Engineer: A lone histidine stands among the leucines and isoleucines of this site on a metallo-beta-lactamase superfamily protein from Flavobacteriales. The design is a 71-residue minibinder.

The target sequence, possibly one domain of the protein: MDVWGAKLGSAITTNVILPQVLKGSSLELEGEKLEIIGLDNFPAKTFIYIPSSKAVLGGINVFSDNFHLWMADAQTTEARNSWISILEQIDTLKPTIVIPAHGNSKTTLNLSSVKHTKEYIQFYEEALKTKPTSTDLISILKEHYPKATFETALQIGAKVNTGEMKW

The starting binder: DIEWELEISYELDKNGNVIKLSIVFIILDEDEDEPETVEIVVDFEKKVVYYDGKEFALSELKKILLKIANN

Computed backbone of the complex, before any changes:
Amino acid sequence: MDVWGAKLGSAITTNVILPQVLKGSSLELEGEKLEIIGLDNFPAKTFIYIPSSKAVLGGINVFSDNFHLWMADAQTTEARNSWISILEQIDTLKPTIVIPAHGNSKTTLNLSSVKHTKEYIQFYEEALKTKPTSTDLISILKEHYPKATFETALQIGAKVNTGEMKW
Amino acid sequence: DIEWELEISYELDKNGNVIKLSIVFIILDEDEDEPETVEIVVDFEKKVVYYDGKEFALSELKKILLKIANN
């Protein structure tokens, strides 16, 4: 029953995980293209590209250029490097519009958010090398990003990535 | 101040083809107790974009997204 599969997809997840991996990465609608990218790595980390509009919907991969990142879900160097790889892939598309997963009136809806997200991860990786406490890491991040918002992401991410909280 | 979160989800047919794309803005106004949700659905079977109870072409999707994101 086709209705059964459709209902599960809409009710449960951003991507429904079925015995069949999502097969199409490009969809056409009346001469317009919409590309879903990243399906073969982490379906939850897909992003959408619309070539005719030069637009990217970044999904959870892209944070606003004035936000702290949700680092609790990226706890290893490997996970952080994988995230950077996705951001580099977005950059190669040269979109003129980028819509991050979180934003406000100060968000720049272009590659600025992609650049910010990548640089934040790189800075976070370097900061972790000093083996800080969560308090020290929070202070380092607030000093470097004094106007960034999303306090919950900052607090939980620091506790998780310093080993003071299990996620 | 007004913040938004964006969630993306897919509906698949039995062959694994995407038949619908759902884009949900969750709009958080610090002066409101409940968030507002704004949904955009791209229906690949009917070849239409649904927004605000109306139908649009896919070519209008960027304008709709920017309208919501810029408030």

Analyst: All structures and binding effects here are computed predictions, not laboratory measurements. The binder's first strand forms backbone hydrogen bonds with target Ala101 and Gly103, while its sheet and helix cover hydrophobic target residues including Ile48, Leu57 and Ile99.

Engineer: Each step mutates the running best. What comes of I2N, E5L and L21K?

Analyst: They are predicted to be very harmful. Binder positions 2 and 5 keep similar contacts, but position 21, on the second strand, loses target Leu34 and Ile48, and the pose shifts. A charged lysine probably suits that greasy patch poorly, though its effect is not isolated.

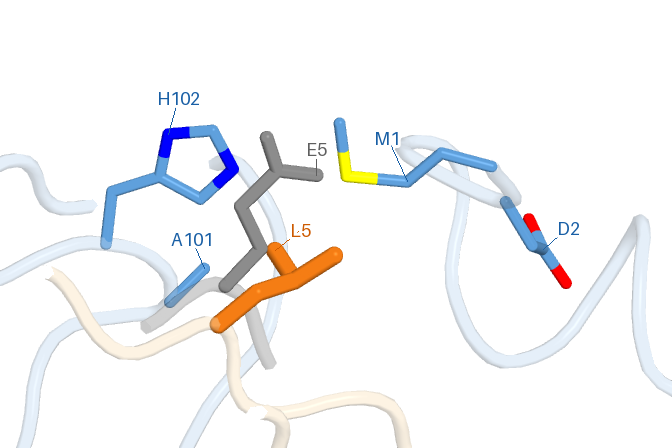
E5L, old side chain gray and new orange, with target Met1, Asp2, Ala101 and His102 in blue. In every panel, a dashed line is a polar contact in that particular model; the description keeps to bonds found in a majority of the models.

Engineer: And F44M, in a loop?

Analyst: It is predicted to be harmless, though it is not kept. Methionine holds target Leu27 but gives up Leu34, suggesting that the ring is dispensable.

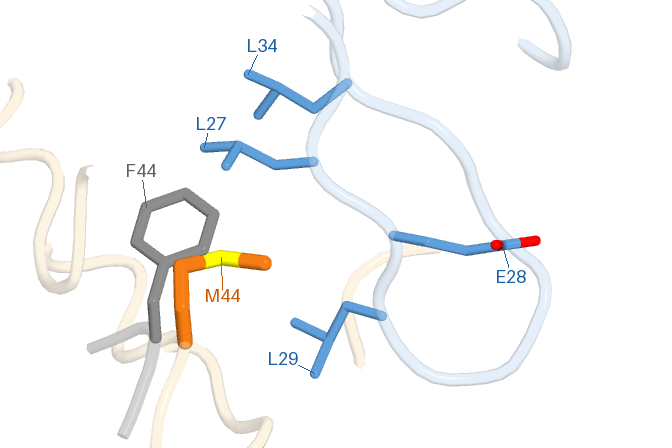
F44M with target Leu27, Glu28, Leu29 and Leu34.

Engineer: What about L21Y, V48W, L58Y and N70Y?

Analyst: These are expected to hurt. Binder Tyr21 trades target Leu34 for Ile36, binder Tyr70 settles against target Leu109, and the other two keep their partners. The extra aromatic bulk may fit awkwardly, but no single cause stands out.

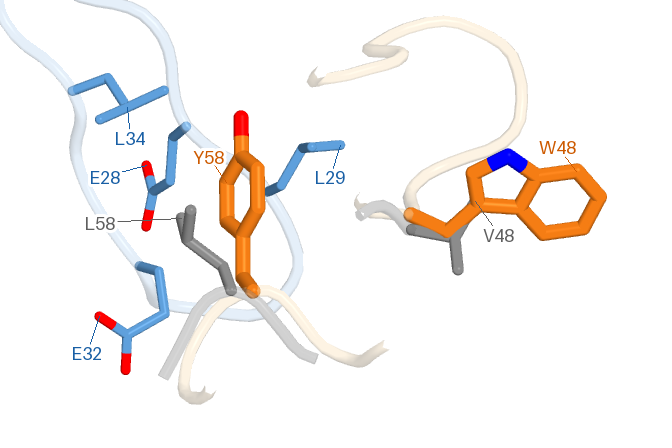
L58Y and V48W with target Glu28, Leu29, Glu32 and Leu34.

Engineer: How does L6F, on the first strand, fare?

Analyst: It is predicted to be tolerated, leaving the running best unchanged. Leucine contacts only target Ala101, whereas the ring adds Leu57, Gly59, Ile99 and Pro100. Binder Ile8 loses target Leu57, perhaps offsetting that gain.

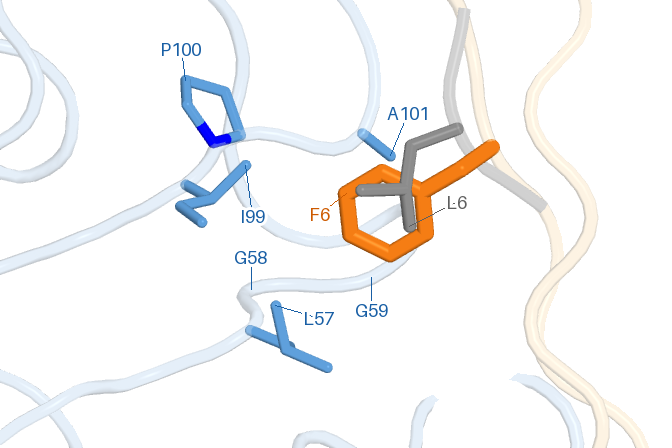
L6F with target Leu57, Gly59, Ile99 and Ala101.

Engineer: Take E5M, L12I, L21Y and F25Y together.

Analyst: That set is predicted to diminish binding. Binder Tyr21 gains a hydrogen bond to target Thr46 but again leaves Leu34, and binder Ile12 meets target Leu22. Meanwhile binder Tyr25 only grazes target Ile99, so lost hydrophobic packing may outweigh the additions.

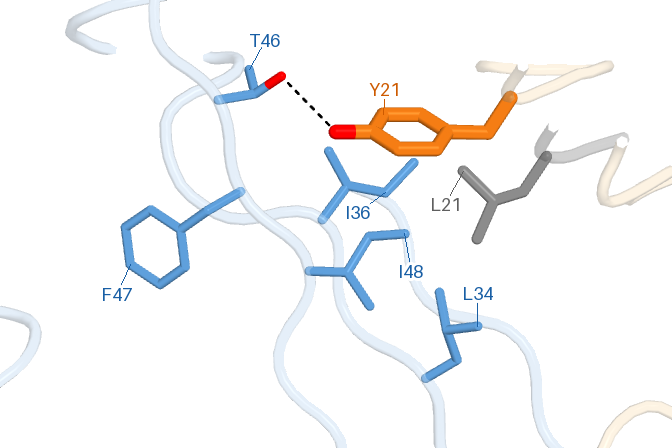
L21Y with target Leu34, Ile36, Thr46 and Ile48.

Engineer: What does I2S do?

Analyst: It is expected neither to help nor to hurt, and is dropped. Both side chains merely brush target Asn104 and Ser105, so little seems to rest on them.

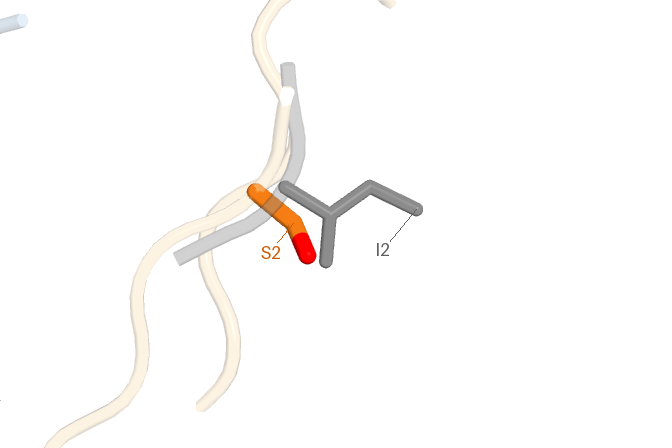
I2S, with no target residue near enough to draw.

Engineer: And L12F, further along that strand?

Analyst: This is predicted to be helpful and becomes the running best. Leucine hardly reaches target Leu22, whereas phenylalanine lies against target Leu39 in a shifted pose. The larger ring plausibly gives this end of the strand a firmer hydrophobic footing.

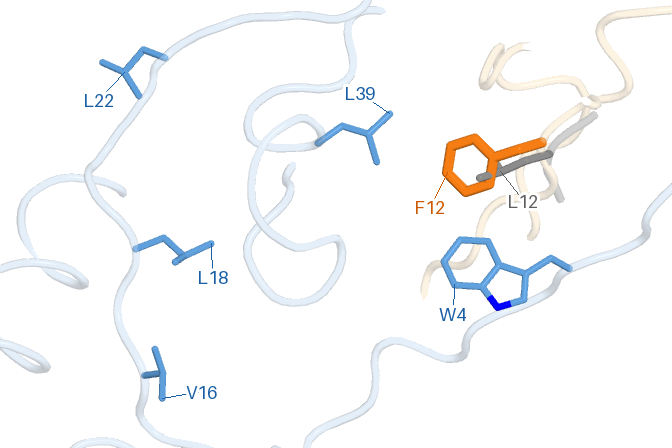
L12F with target Val16, Leu18, Leu22 and Leu39.

Engineer: On that design, what about W4G, L6H and A69V?

Analyst: They are predicted to be damaging. Binder Trp4 covers target Pro100, Gly103, Asn104, Thr107 and Leu109, and glycine keeps none of them. Binder position 6 leaves target Ala101 for Ser10, and the pose is different, as though the strand has lost its anchor.

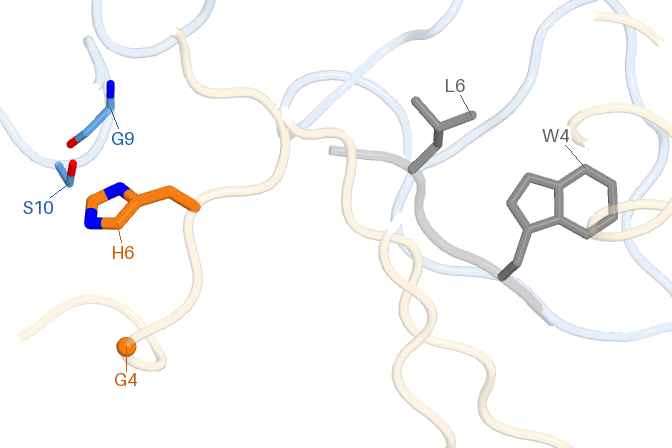
W4G and L6H with target Gly9 and Ser10, the old binder laid onto the new pose.

Engineer: How does L6F behave with binder Phe12 present?

Analyst: Again it is predicted to be harmless, and is not adopted. The ring fills the same pocket and the strand's start gains hydrogen bonds to target Ser105, while binder Leu66 loses target Leu109. More contacts need not mean a better design.

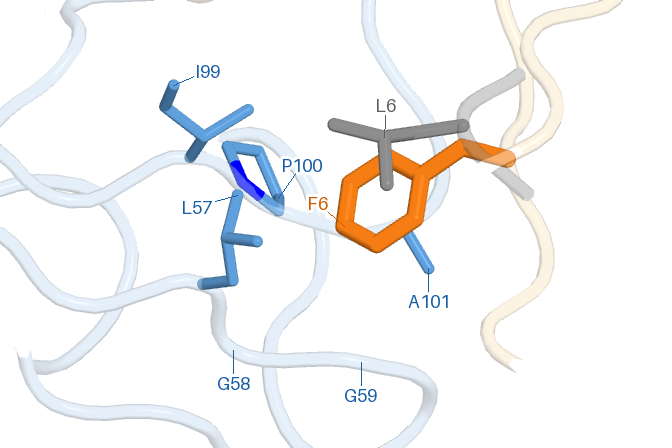
L6F with target Leu57, Gly58, Pro100 and Ala101.

Engineer: What follows from S9W, S59N and L61R?

Analyst: They are expected to hurt badly. Binder Trp9 finds target Lys7, but on the helix, Asn59 releases target Glu32 and Arg61 abandons target Ile50 for a salt bridge with Glu30. That ion pair may be a poor substitute for hydrophobic packing.

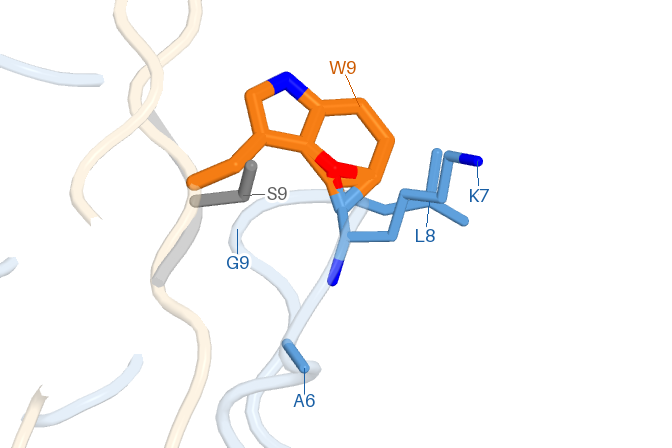
S9W with target Ala6, Lys7, Leu8 and Gly9.

Engineer: And E5F, V18P and A69E?

Analyst: These are predicted to diminish binding sharply. All three keep their partners in a shifted pose, so the contacts explain little. Proline might strain its loop, or glutamate's charge might sit badly against target Ile99 and Leu109.

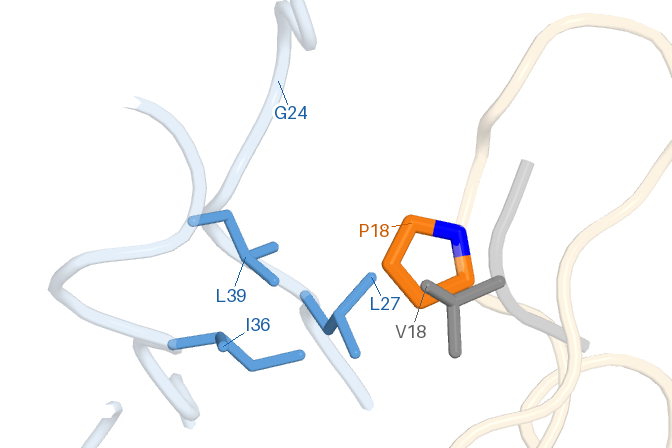
V18P with target Gly24, Leu27, Ile36 and Leu39.

Engineer: What about E11Q?

Analyst: It is predicted to be tolerated, and is not carried forward. Neither residue holds a lasting target contact here, which may be why the charge matters little.

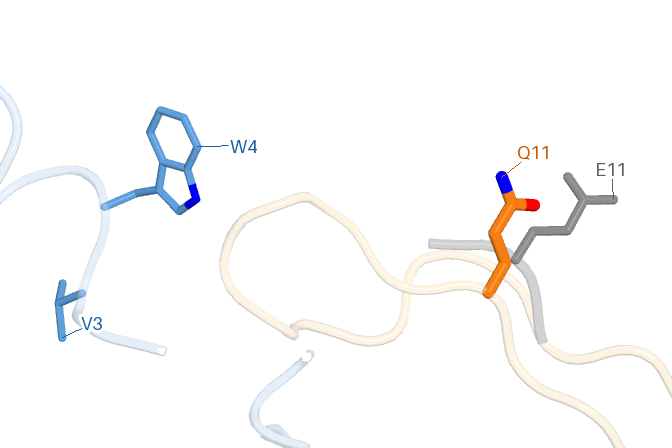
E11Q with target Val3 and Trp4.

Engineer: Take L21I, T37I, F44M and V49I together.

Analyst: The combination is predicted to boost binding, and all four enter the running best. Binder Ile21 keeps target Leu34 and Ile48 and adds Ile36, while binder Met44 retains only target Leu27. The other two make no stable target contact. Isoleucine's branching may fit the patch better, but this step cannot assign credit.

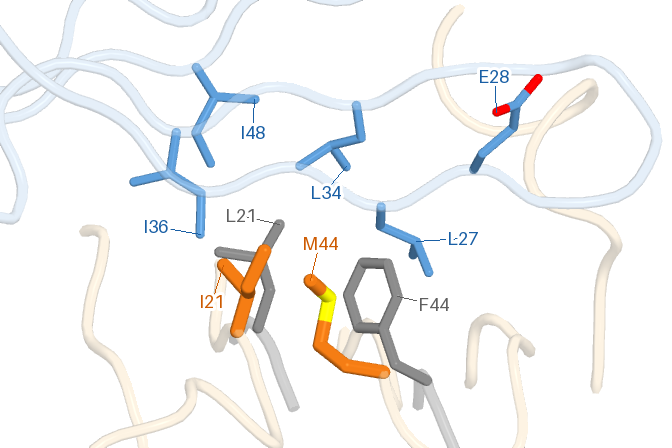
L21I and F44M with target Leu27, Leu34, Ile36 and Ile48.

Engineer: How does A57T, just before the helix, fare?

Analyst: Predicted binding is essentially unchanged, so alanine stays. It has no regular target partner, and threonine only skims target Glu30.

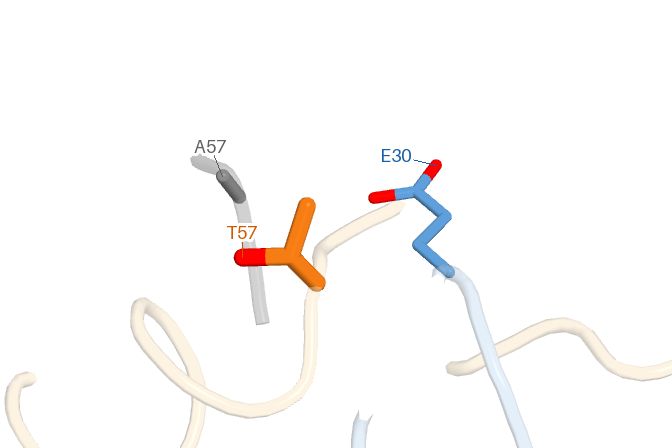
A57T with target Glu30.

Engineer: What comes of E5L, Y10L, L65Y and L66F?

Analyst: This step is predicted to be severely damaging. Binder Tyr10 touches target Ile36, Leu39 and Pro43 and hydrogen-bonds to Thr46, while leucine keeps only Ile36. The new helix aromatics retain their partners, but the pose shifts and binder Phe12 and Ile21 lose contacts. Removing the tyrosine is a plausible cause, though unproven.

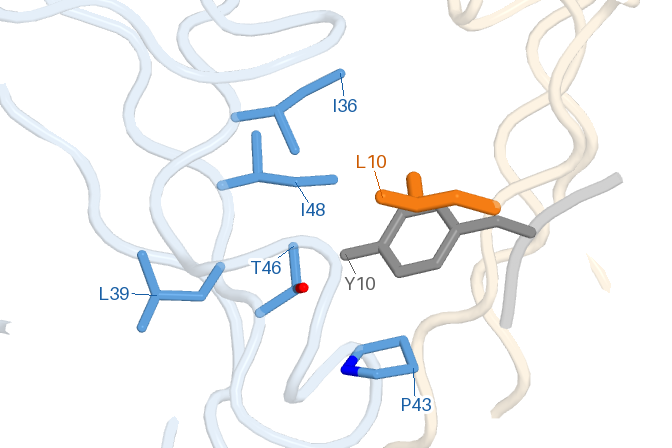
Y10L with target Ile36, Leu39, Pro43 and Thr46.

Engineer: And I2L, E3L, L6V and L58Y?

Analyst: They are predicted to be harmful. Binder Leu3 gains target Asn104, and binder Tyr58 exchanges target Leu27 for a hydrogen bond to the Lys33 backbone. However, the pose shifts, separating binder Phe12 from target Leu39 and binder Ile21 from target Ile48, which may cost more.

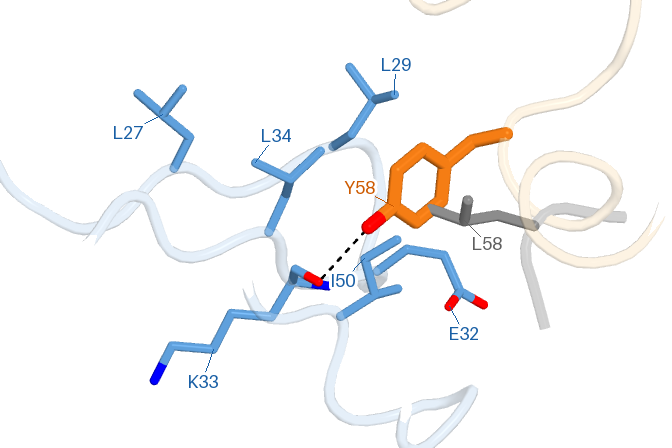
L58Y with target Leu29, Glu32, Lys33 and Leu34.

Engineer: What about L6F, L58I and A69V?

Analyst: Together they are predicted to be advantageous, and join the running best. Binder Phe6 fills the pocket by target Leu57 and Ile99, while binder Ile2 and Trp4 gain hydrogen bonds to target Ser105 and Pro100, respectively. Binder Ile58 keeps only target Glu32, and binder Val69 stays on target Leu109. Since L6F alone is neutral twice, the gain probably involves its companions or the changed background.

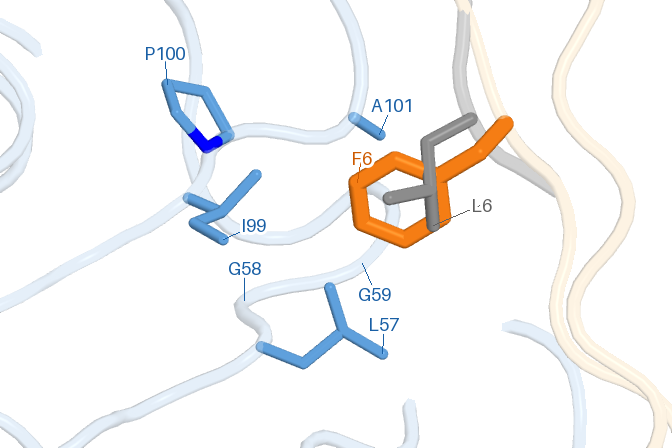
L6F with target Leu57, Gly59, Ile99 and Pro100.

Engineer: How do D1G, W4K, F6L and L65S fare?

Analyst: They are expected to hurt. Binder positions 4 and 6 leave the target stretch around Ala101 for Asp73 and Ala44, losing their backbone pairing, and binder Ser65 loses target Leu57. Removing both rings likely unseats the strand.

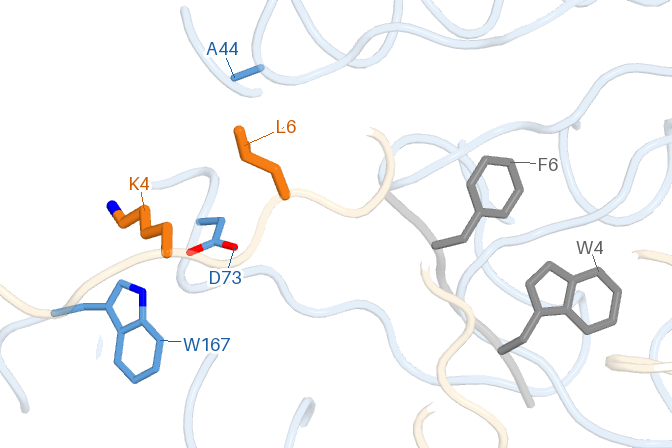
W4K and F6L with target Ala44, Asp73 and Trp167, the old binder laid onto the new pose.

Engineer: And F6S, F12M, I58K and V69A?

Analyst: These are predicted to be strongly harmful. Binder Ser6 keeps its backbone bond to target Ala101 but empties the pocket. Binder positions 12 and 69 retain their partners, and Lys58 adds target Leu29 and Glu30. The small polar serine is the likeliest cause, though four mutations arrive together.

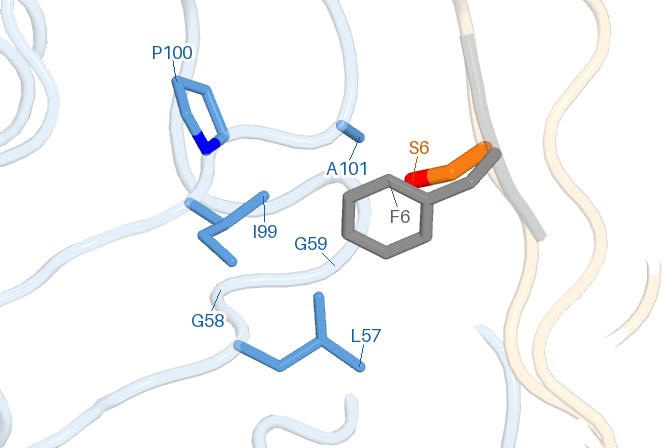
F6S with target Leu57, Gly59, Ile99 and Ala101.

Engineer: Which design is best overall?

Analyst: The one carrying L6F, L12F, L21I, T37I, F44M, V49I, L58I and A69V. It is predicted to bind far better than the start, with a confidently modelled interface.

Its sequence: DIEWEFEISYEFDKNGNVIKISIVFIILDEDEDEPEIVEIVVDMEKKVIYYDGKEFAISELKKILLKIVNN

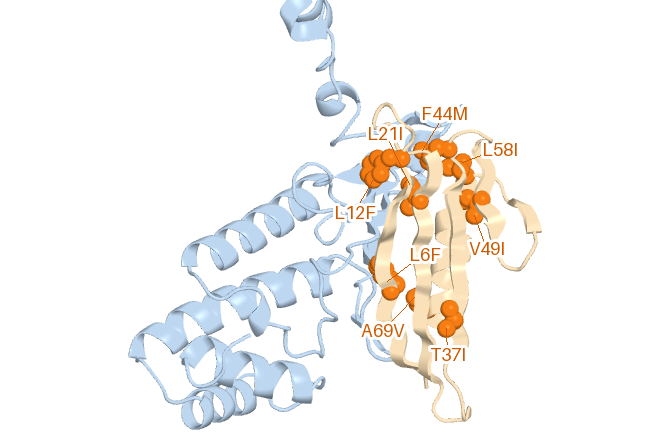
The final complex, target pale blue and binder pale orange, with side chains that differ from the start as orange spheres.

Engineer: So what does this target want from a binder?

Analyst: The predictions favor a strand paired with the backbone of target Ala101, Gly103 and Ser105 and lined with aromatics. Binder Trp4 lies over target Pro100 and Leu109, Phe6 beside target Leu57 and Ile99, Tyr10 at target Thr46, and Phe12 on target Leu39. Only Phe12 shows a predicted gain on its own, and leucine also serves at position 6. Beside that strand, they favor aliphatic side chains at binder positions 21, 61, 65 and 69, while 44 accepts phenylalanine or methionine.

They disfavor stripping the rings from binder positions 4 and 10, polar residues at 6, charges at 21, 61 or 69, and tyrosine at 21 or 58, although each warning rests on combined mutations. New polar contacts do not appear to repay lost hydrophobic packing.